Researcher: A glutamine on one of the target's helices sits among several residues of our nanobody. The target is sulfite oxidase from Candidatus Kryptonia, possibly just one domain.

Target: MPFFIVQHRHESNNCPAKNPELGQMLLKHLASAKDYKIEIKSEGVVDGSHRLFLFVESESRENVENFMKPFSQFGEVEILSASLCESVVERGGC

Starting nanobody: QVQLVESGGGLVQAGGSLRLSCAASGRISDRAIFGWFRQAPGKEREFVAVVFTLTGFTDYAHSVKGRFTISRDNAKNTVYLQMNSLKPEDTAVYYCAVVNDIFHYDKFDYWGQGTQVTVSS

Modeller: That is Q73, numbering sequentially along each chain. The nanobody's CDR1 and CDR2 meet it, while CDR3 reaches toward target N13 to N19. All structures and outcomes here are computed, with no experiment behind them. Each round mutates the best design so far, the template.

Researcher: Will the target be bound less tightly after I33V in CDR1 and F57V in CDR2?

Modeller: Yes, far less tightly in the prediction, which finds no reliable pose. I33 touches target L22, Q73 and F74, while F57 covers M25, H29 and P70. Shrinking both probably leaves gaps, though either could be responsible.

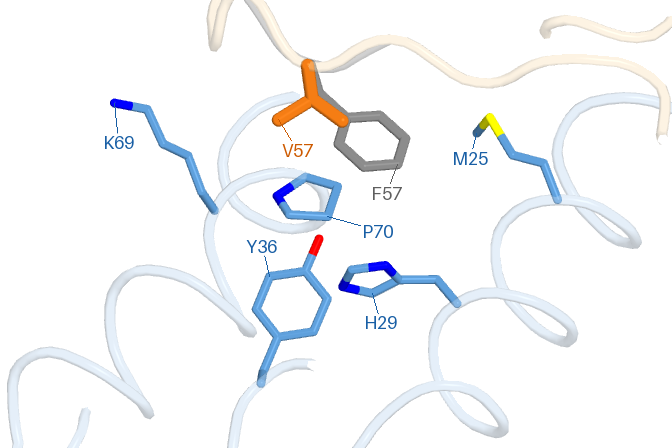
F57V laid onto the earlier pose near M25, H29 and P70, with the old side chain gray, the new orange and target residues blue. These views use one predicted model apiece and draw its polar contacts as dashes; the description keeps to bonds found in a majority of the models.

Researcher: Consider T55V in CDR2 with H104D in CDR3. Do they raise, lower or preserve binding?

Modeller: They raise predicted binding, giving a new template. V55 keeps threonine's contacts with target K69, S72 and Q73 and adds backbone hydrogen bonds to K69 and Q73. H104 only grazes target N13, and D104 has no lasting contact. Swapping a hydroxyl for a methyl may seat the loop better, but neither mutation is tested alone.

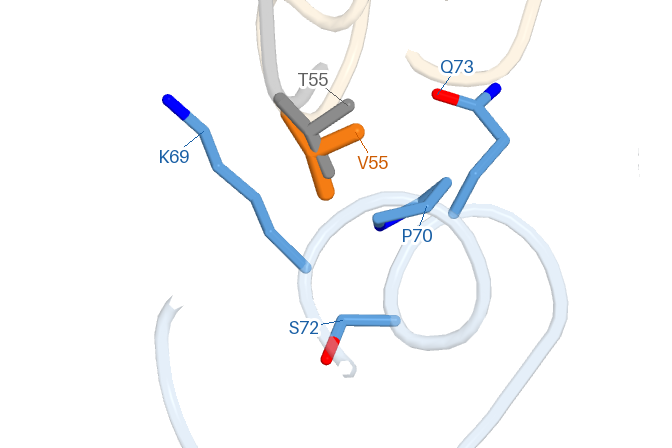
T55V beside target K69, S72 and Q73.

Researcher: Is the variant with F52R and D59N, both in CDR2, worse than the template?

Modeller: Yes, far worse as modelled, with no dependable placement. F52 lies against target L22, P70, Q73 and F74, a largely nonpolar patch likely to resist arginine's charge. Neutral asparagine also cannot keep D59's salt bridge to target K28.

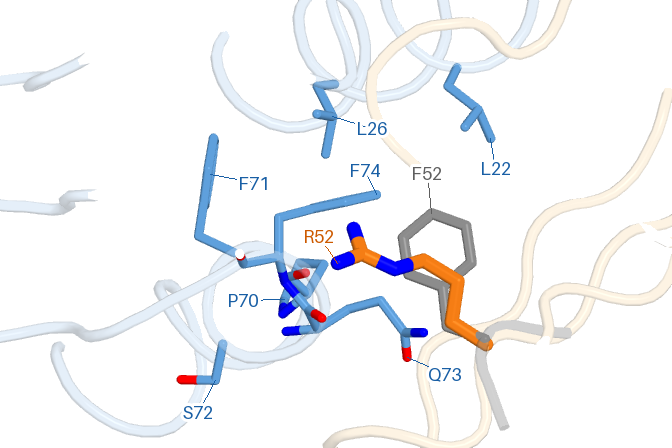
F52R laid onto the earlier pose near target L22, P70 and F74.

Researcher: Would F52L, with D106S in CDR3, hurt the binder's grip?

Modeller: No, it is predicted to improve, and both carry forward. L52 keeps target P70, Q73 and F74 and trades L22 for M25, which binder F47 and V50 release. S106 rests against target K18, where aspartate only brushes K18, N19 and P20. The patch evidently needs no aromatic ring at 52, though the gain belongs to the pair.

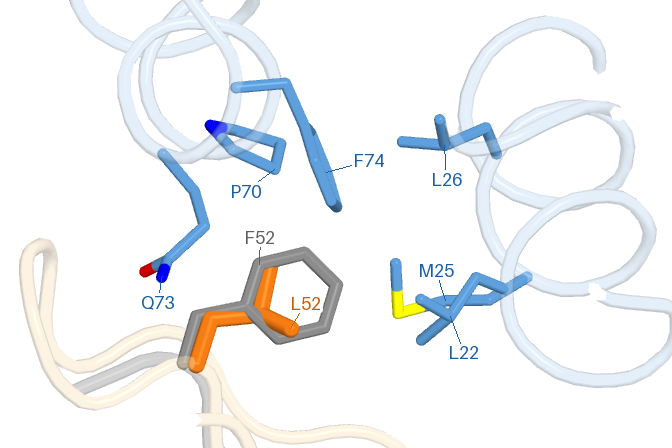
F52L among target M25, P70, Q73 and F74.

Researcher: Does binding survive L54P in CDR2 intact?

Modeller: No, it weakens in the model. L54 leans on target Q73 and makes a backbone hydrogen bond to it; proline hardly reaches it. Binder V55 also loses its S72 contact and Q73 bond. Proline is rigid and lacks a backbone NH, which plausibly disrupts this turn.

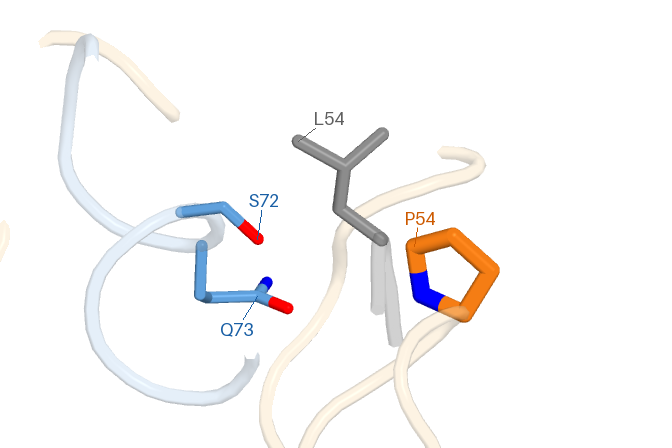
L54P beside target S72 and Q73.

Researcher: Will the target be held less tightly after V55L, with K107L in CDR3?

Modeller: Yes, the expected hold is much weaker, and the pose is uncertain. V55 fits against target K69, S72 and Q73, where a longer leucine might crowd. K107 only skims target N19, but its replacement could matter too.

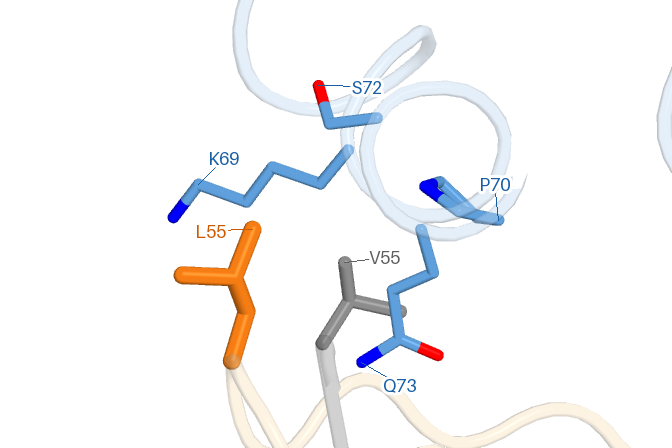
V55L near target K69, S72 and Q73.

Researcher: Consider I102R in CDR3. What happens to binding?

Modeller: Predicted binding is preserved, and the template stays. Isoleucine scarcely meets target N13 and N14, and arginine just grazes N14. The position seems peripheral enough to accept a charge.

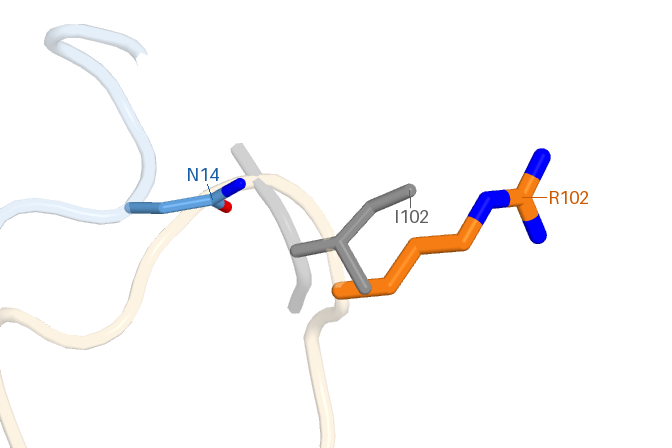
I102R near target N14.

Researcher: Is the L52P, L54M variant worse at binding?

Modeller: Yes, far worse by prediction, with no trustworthy pose. L52 covers target M25, P70, Q73 and F74, and L54 holds Q73. Proline could shrink that coverage and distort CDR2, although methionine's share is unknown.

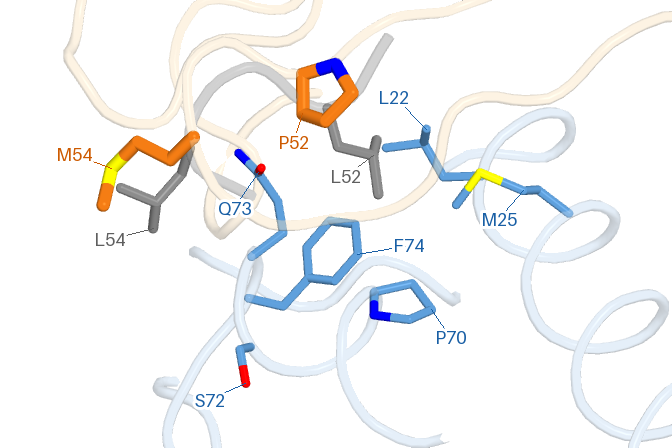
L52P and L54M laid onto the earlier pose near target M25, P70, Q73 and F74.

Researcher: Would Y105M and F108S, both in CDR3, hurt the grip?

Modeller: Yes, they are expected to weaken it. M105 keeps target N14 but loses tyrosine's F74 contact and backbone bond to N19. S108 gives up faint contacts with N19 and E21. Binder D109 gains a hydrogen bond to N19, but L52 loses target F74, and F57 and D59 lose M25. Removing both rings apparently unsettles CDR2 as well.

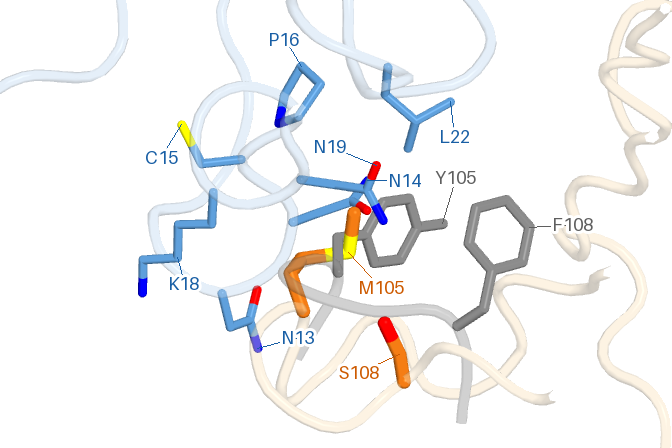
Y105M and F108S near target N14, N19 and L22.

Researcher: Does binding survive V55A with S106T intact?

Modeller: No, computed binding weakens. A55 retains target Q73, including the backbone bond, and picks up P70, but loses K69 and S72. T106 touches target K18 as serine does. Alanine may be too small, though threonine could contribute.

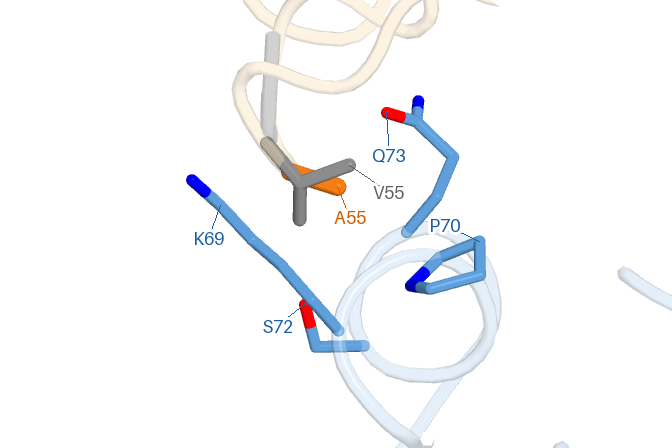
V55A beside target K69, P70, S72 and Q73.

Researcher: Will the target be bound less tightly after L54T?

Modeller: Yes, less tightly as predicted. Threonine keeps the backbone bond to target Q73 and adds another hydrogen bond, but leucine's packing goes, as does binder V55's bond to Q73. Nonpolar cover over this glutamine seems worth more than an added polar partner.

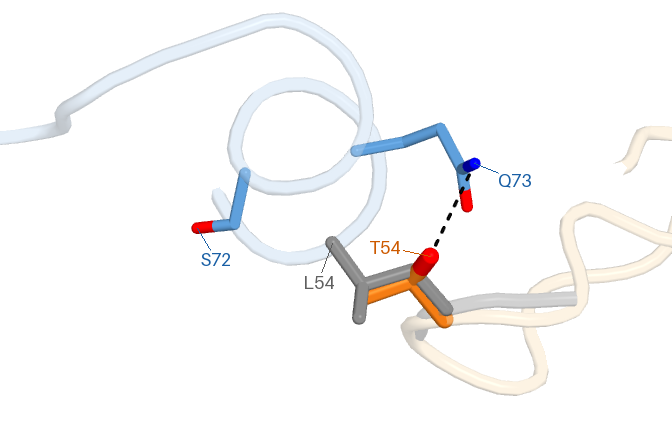
L54T beside target S72 and Q73.

Researcher: Consider S106H. Does it raise, lower or preserve binding?

Modeller: It lowers predicted binding. Histidine keeps serine's contact with target K18 and even adds a hydrogen bond to it, so the contacts do not explain the drop.

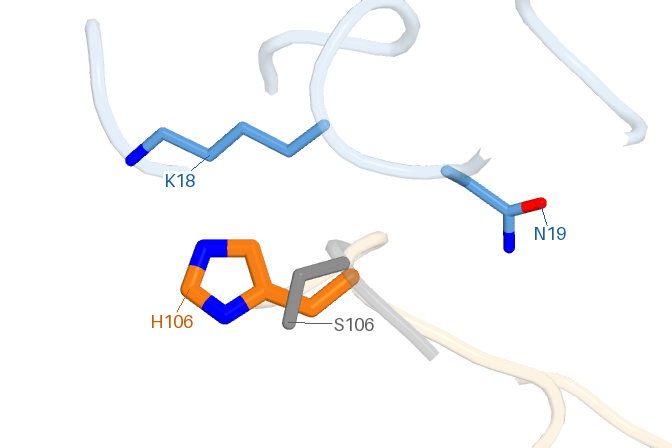
S106H near target K18 and N19.

Researcher: Is the F57Y variant worse than the template?

Modeller: No, they are comparable in the model, so F57 stays. Tyrosine keeps target M25, H29 and P70 and adds a hydrogen bond to H29. The shared ring probably does the work, with the new bond perhaps only repaying lost contact with water.

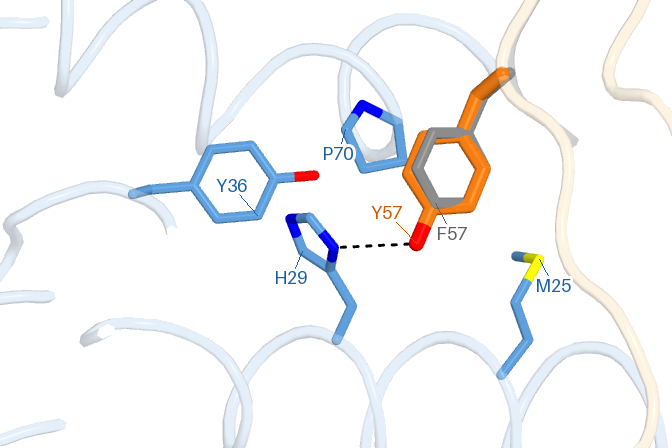
F57Y against target M25, H29 and P70.

Researcher: Would F108W hurt the grip?

Modeller: No, it is predicted to improve it, and this becomes the template. Phenylalanine only brushes target N19 and E21, whereas tryptophan forms a hydrogen bond with E21. Its ring NH offers the glutamate a donor that phenylalanine lacks, a likely source of the gain.

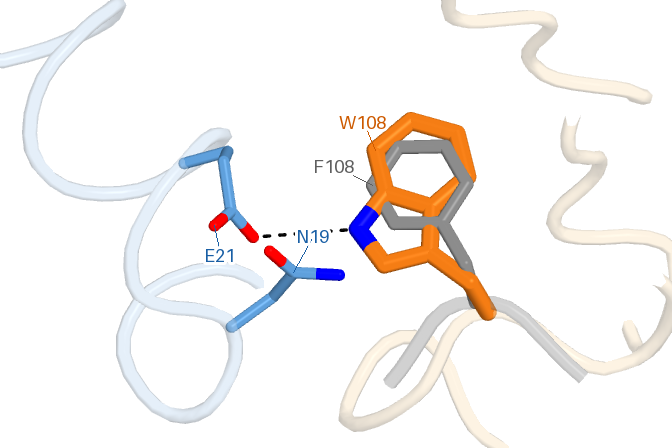
F108W near target N19 and E21.

Researcher: Does binding survive R31L in CDR1 with L52N?

Modeller: No, modelled binding falls sharply, leaving no credible pose. R31 makes hydrogen bonds with target Q73, and leucine's side chain can make none. Asparagine puts a polar group where L52 meets target M25, P70, Q73 and F74. Either could be costly.

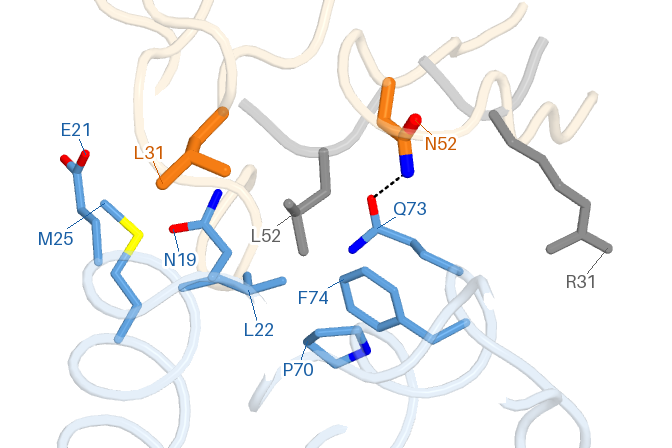
L52N and R31L, with target M25, P70, Q73 and F74.

Researcher: Will the target be bound less tightly after F57K?

Modeller: Yes, far less tightly by prediction, and the complex no longer settles convincingly. This mutation alone removes the ring lying on target M25, H29 and P70. A charged, flexible lysine presumably cannot replace that flat surface, which tyrosine preserves.

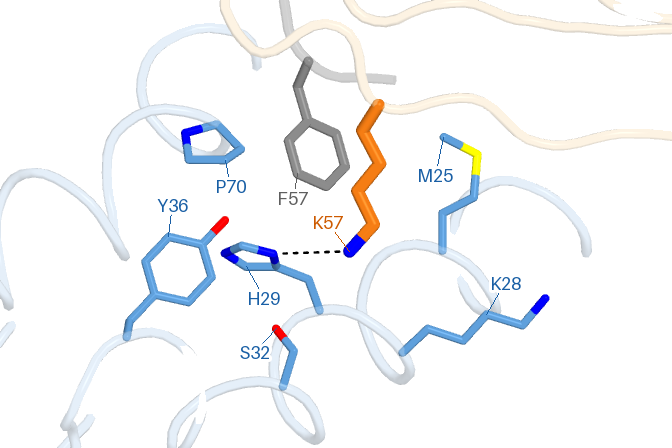
F57K near target M25, K28, H29 and P70.

Researcher: Consider I102Q. What does it do to binding?

Modeller: It preserves predicted binding, and the template is unchanged. Isoleucine and glutamine both make only glancing contact with target N14, again suggesting a tolerant edge position.

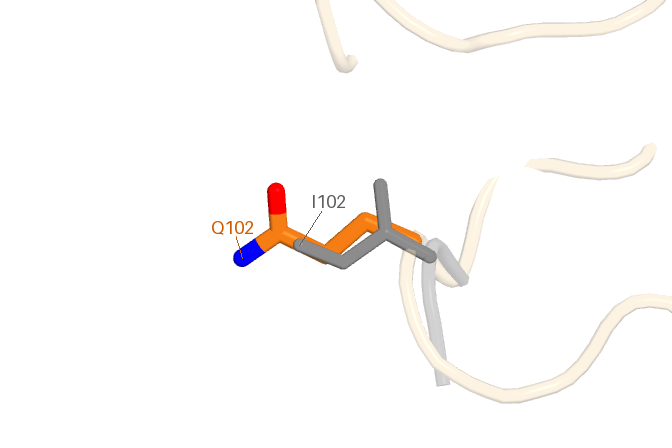
I102Q, with no target residue close enough to draw.

Researcher: Which design comes out best?

Modeller: The one carrying F52L, T55V, H104D, D106S and F108W. Its predicted binding is far better than the starting nanobody's, and its modelled interface is confident.

Final nanobody: QVQLVESGGGLVQAGGSLRLSCAASGRISDRAIFGWFRQAPGKEREFVAVVLTLVGFTDYAHSVKGRFTISRDNAKNTVYLQMNSLKPEDTAVYYCAVVNDIFDYSKWDYWGQGTQVTVSS

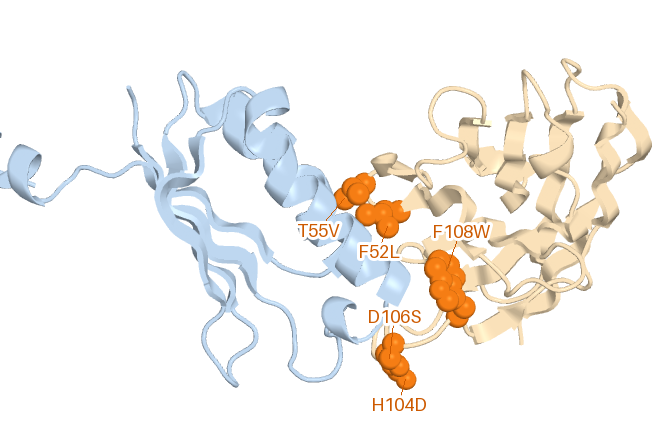
The final complex, with the target pale blue, the binder pale orange and side chains that differ from the start as orange spheres.

Researcher: What does this target want from a binder?

Modeller: The predictions favor nonpolar cover over target L22, M25, P70 and F74, supplied by binder I33, L52 and an aromatic ring at 57. Around target Q73, they favor leucine at 54 and valine at 55 with their backbone bonds intact, alongside R31. The best design also keeps D59 paired with target K28, Y105 against N14 and F74, a small serine at 106 beside K18, and W108 bonded to E21. Position 102 tolerates variety.

They disfavor proline or threonine at 54, lysine at 57 and histidine at 106. Polar residues or proline at 52, and resizing 55, also look risky, though that evidence comes from paired mutations. An extra hydrogen bond is no guarantee: it accompanies a predicted gain at 108, but not in the single mutations at 54, 57 or 106.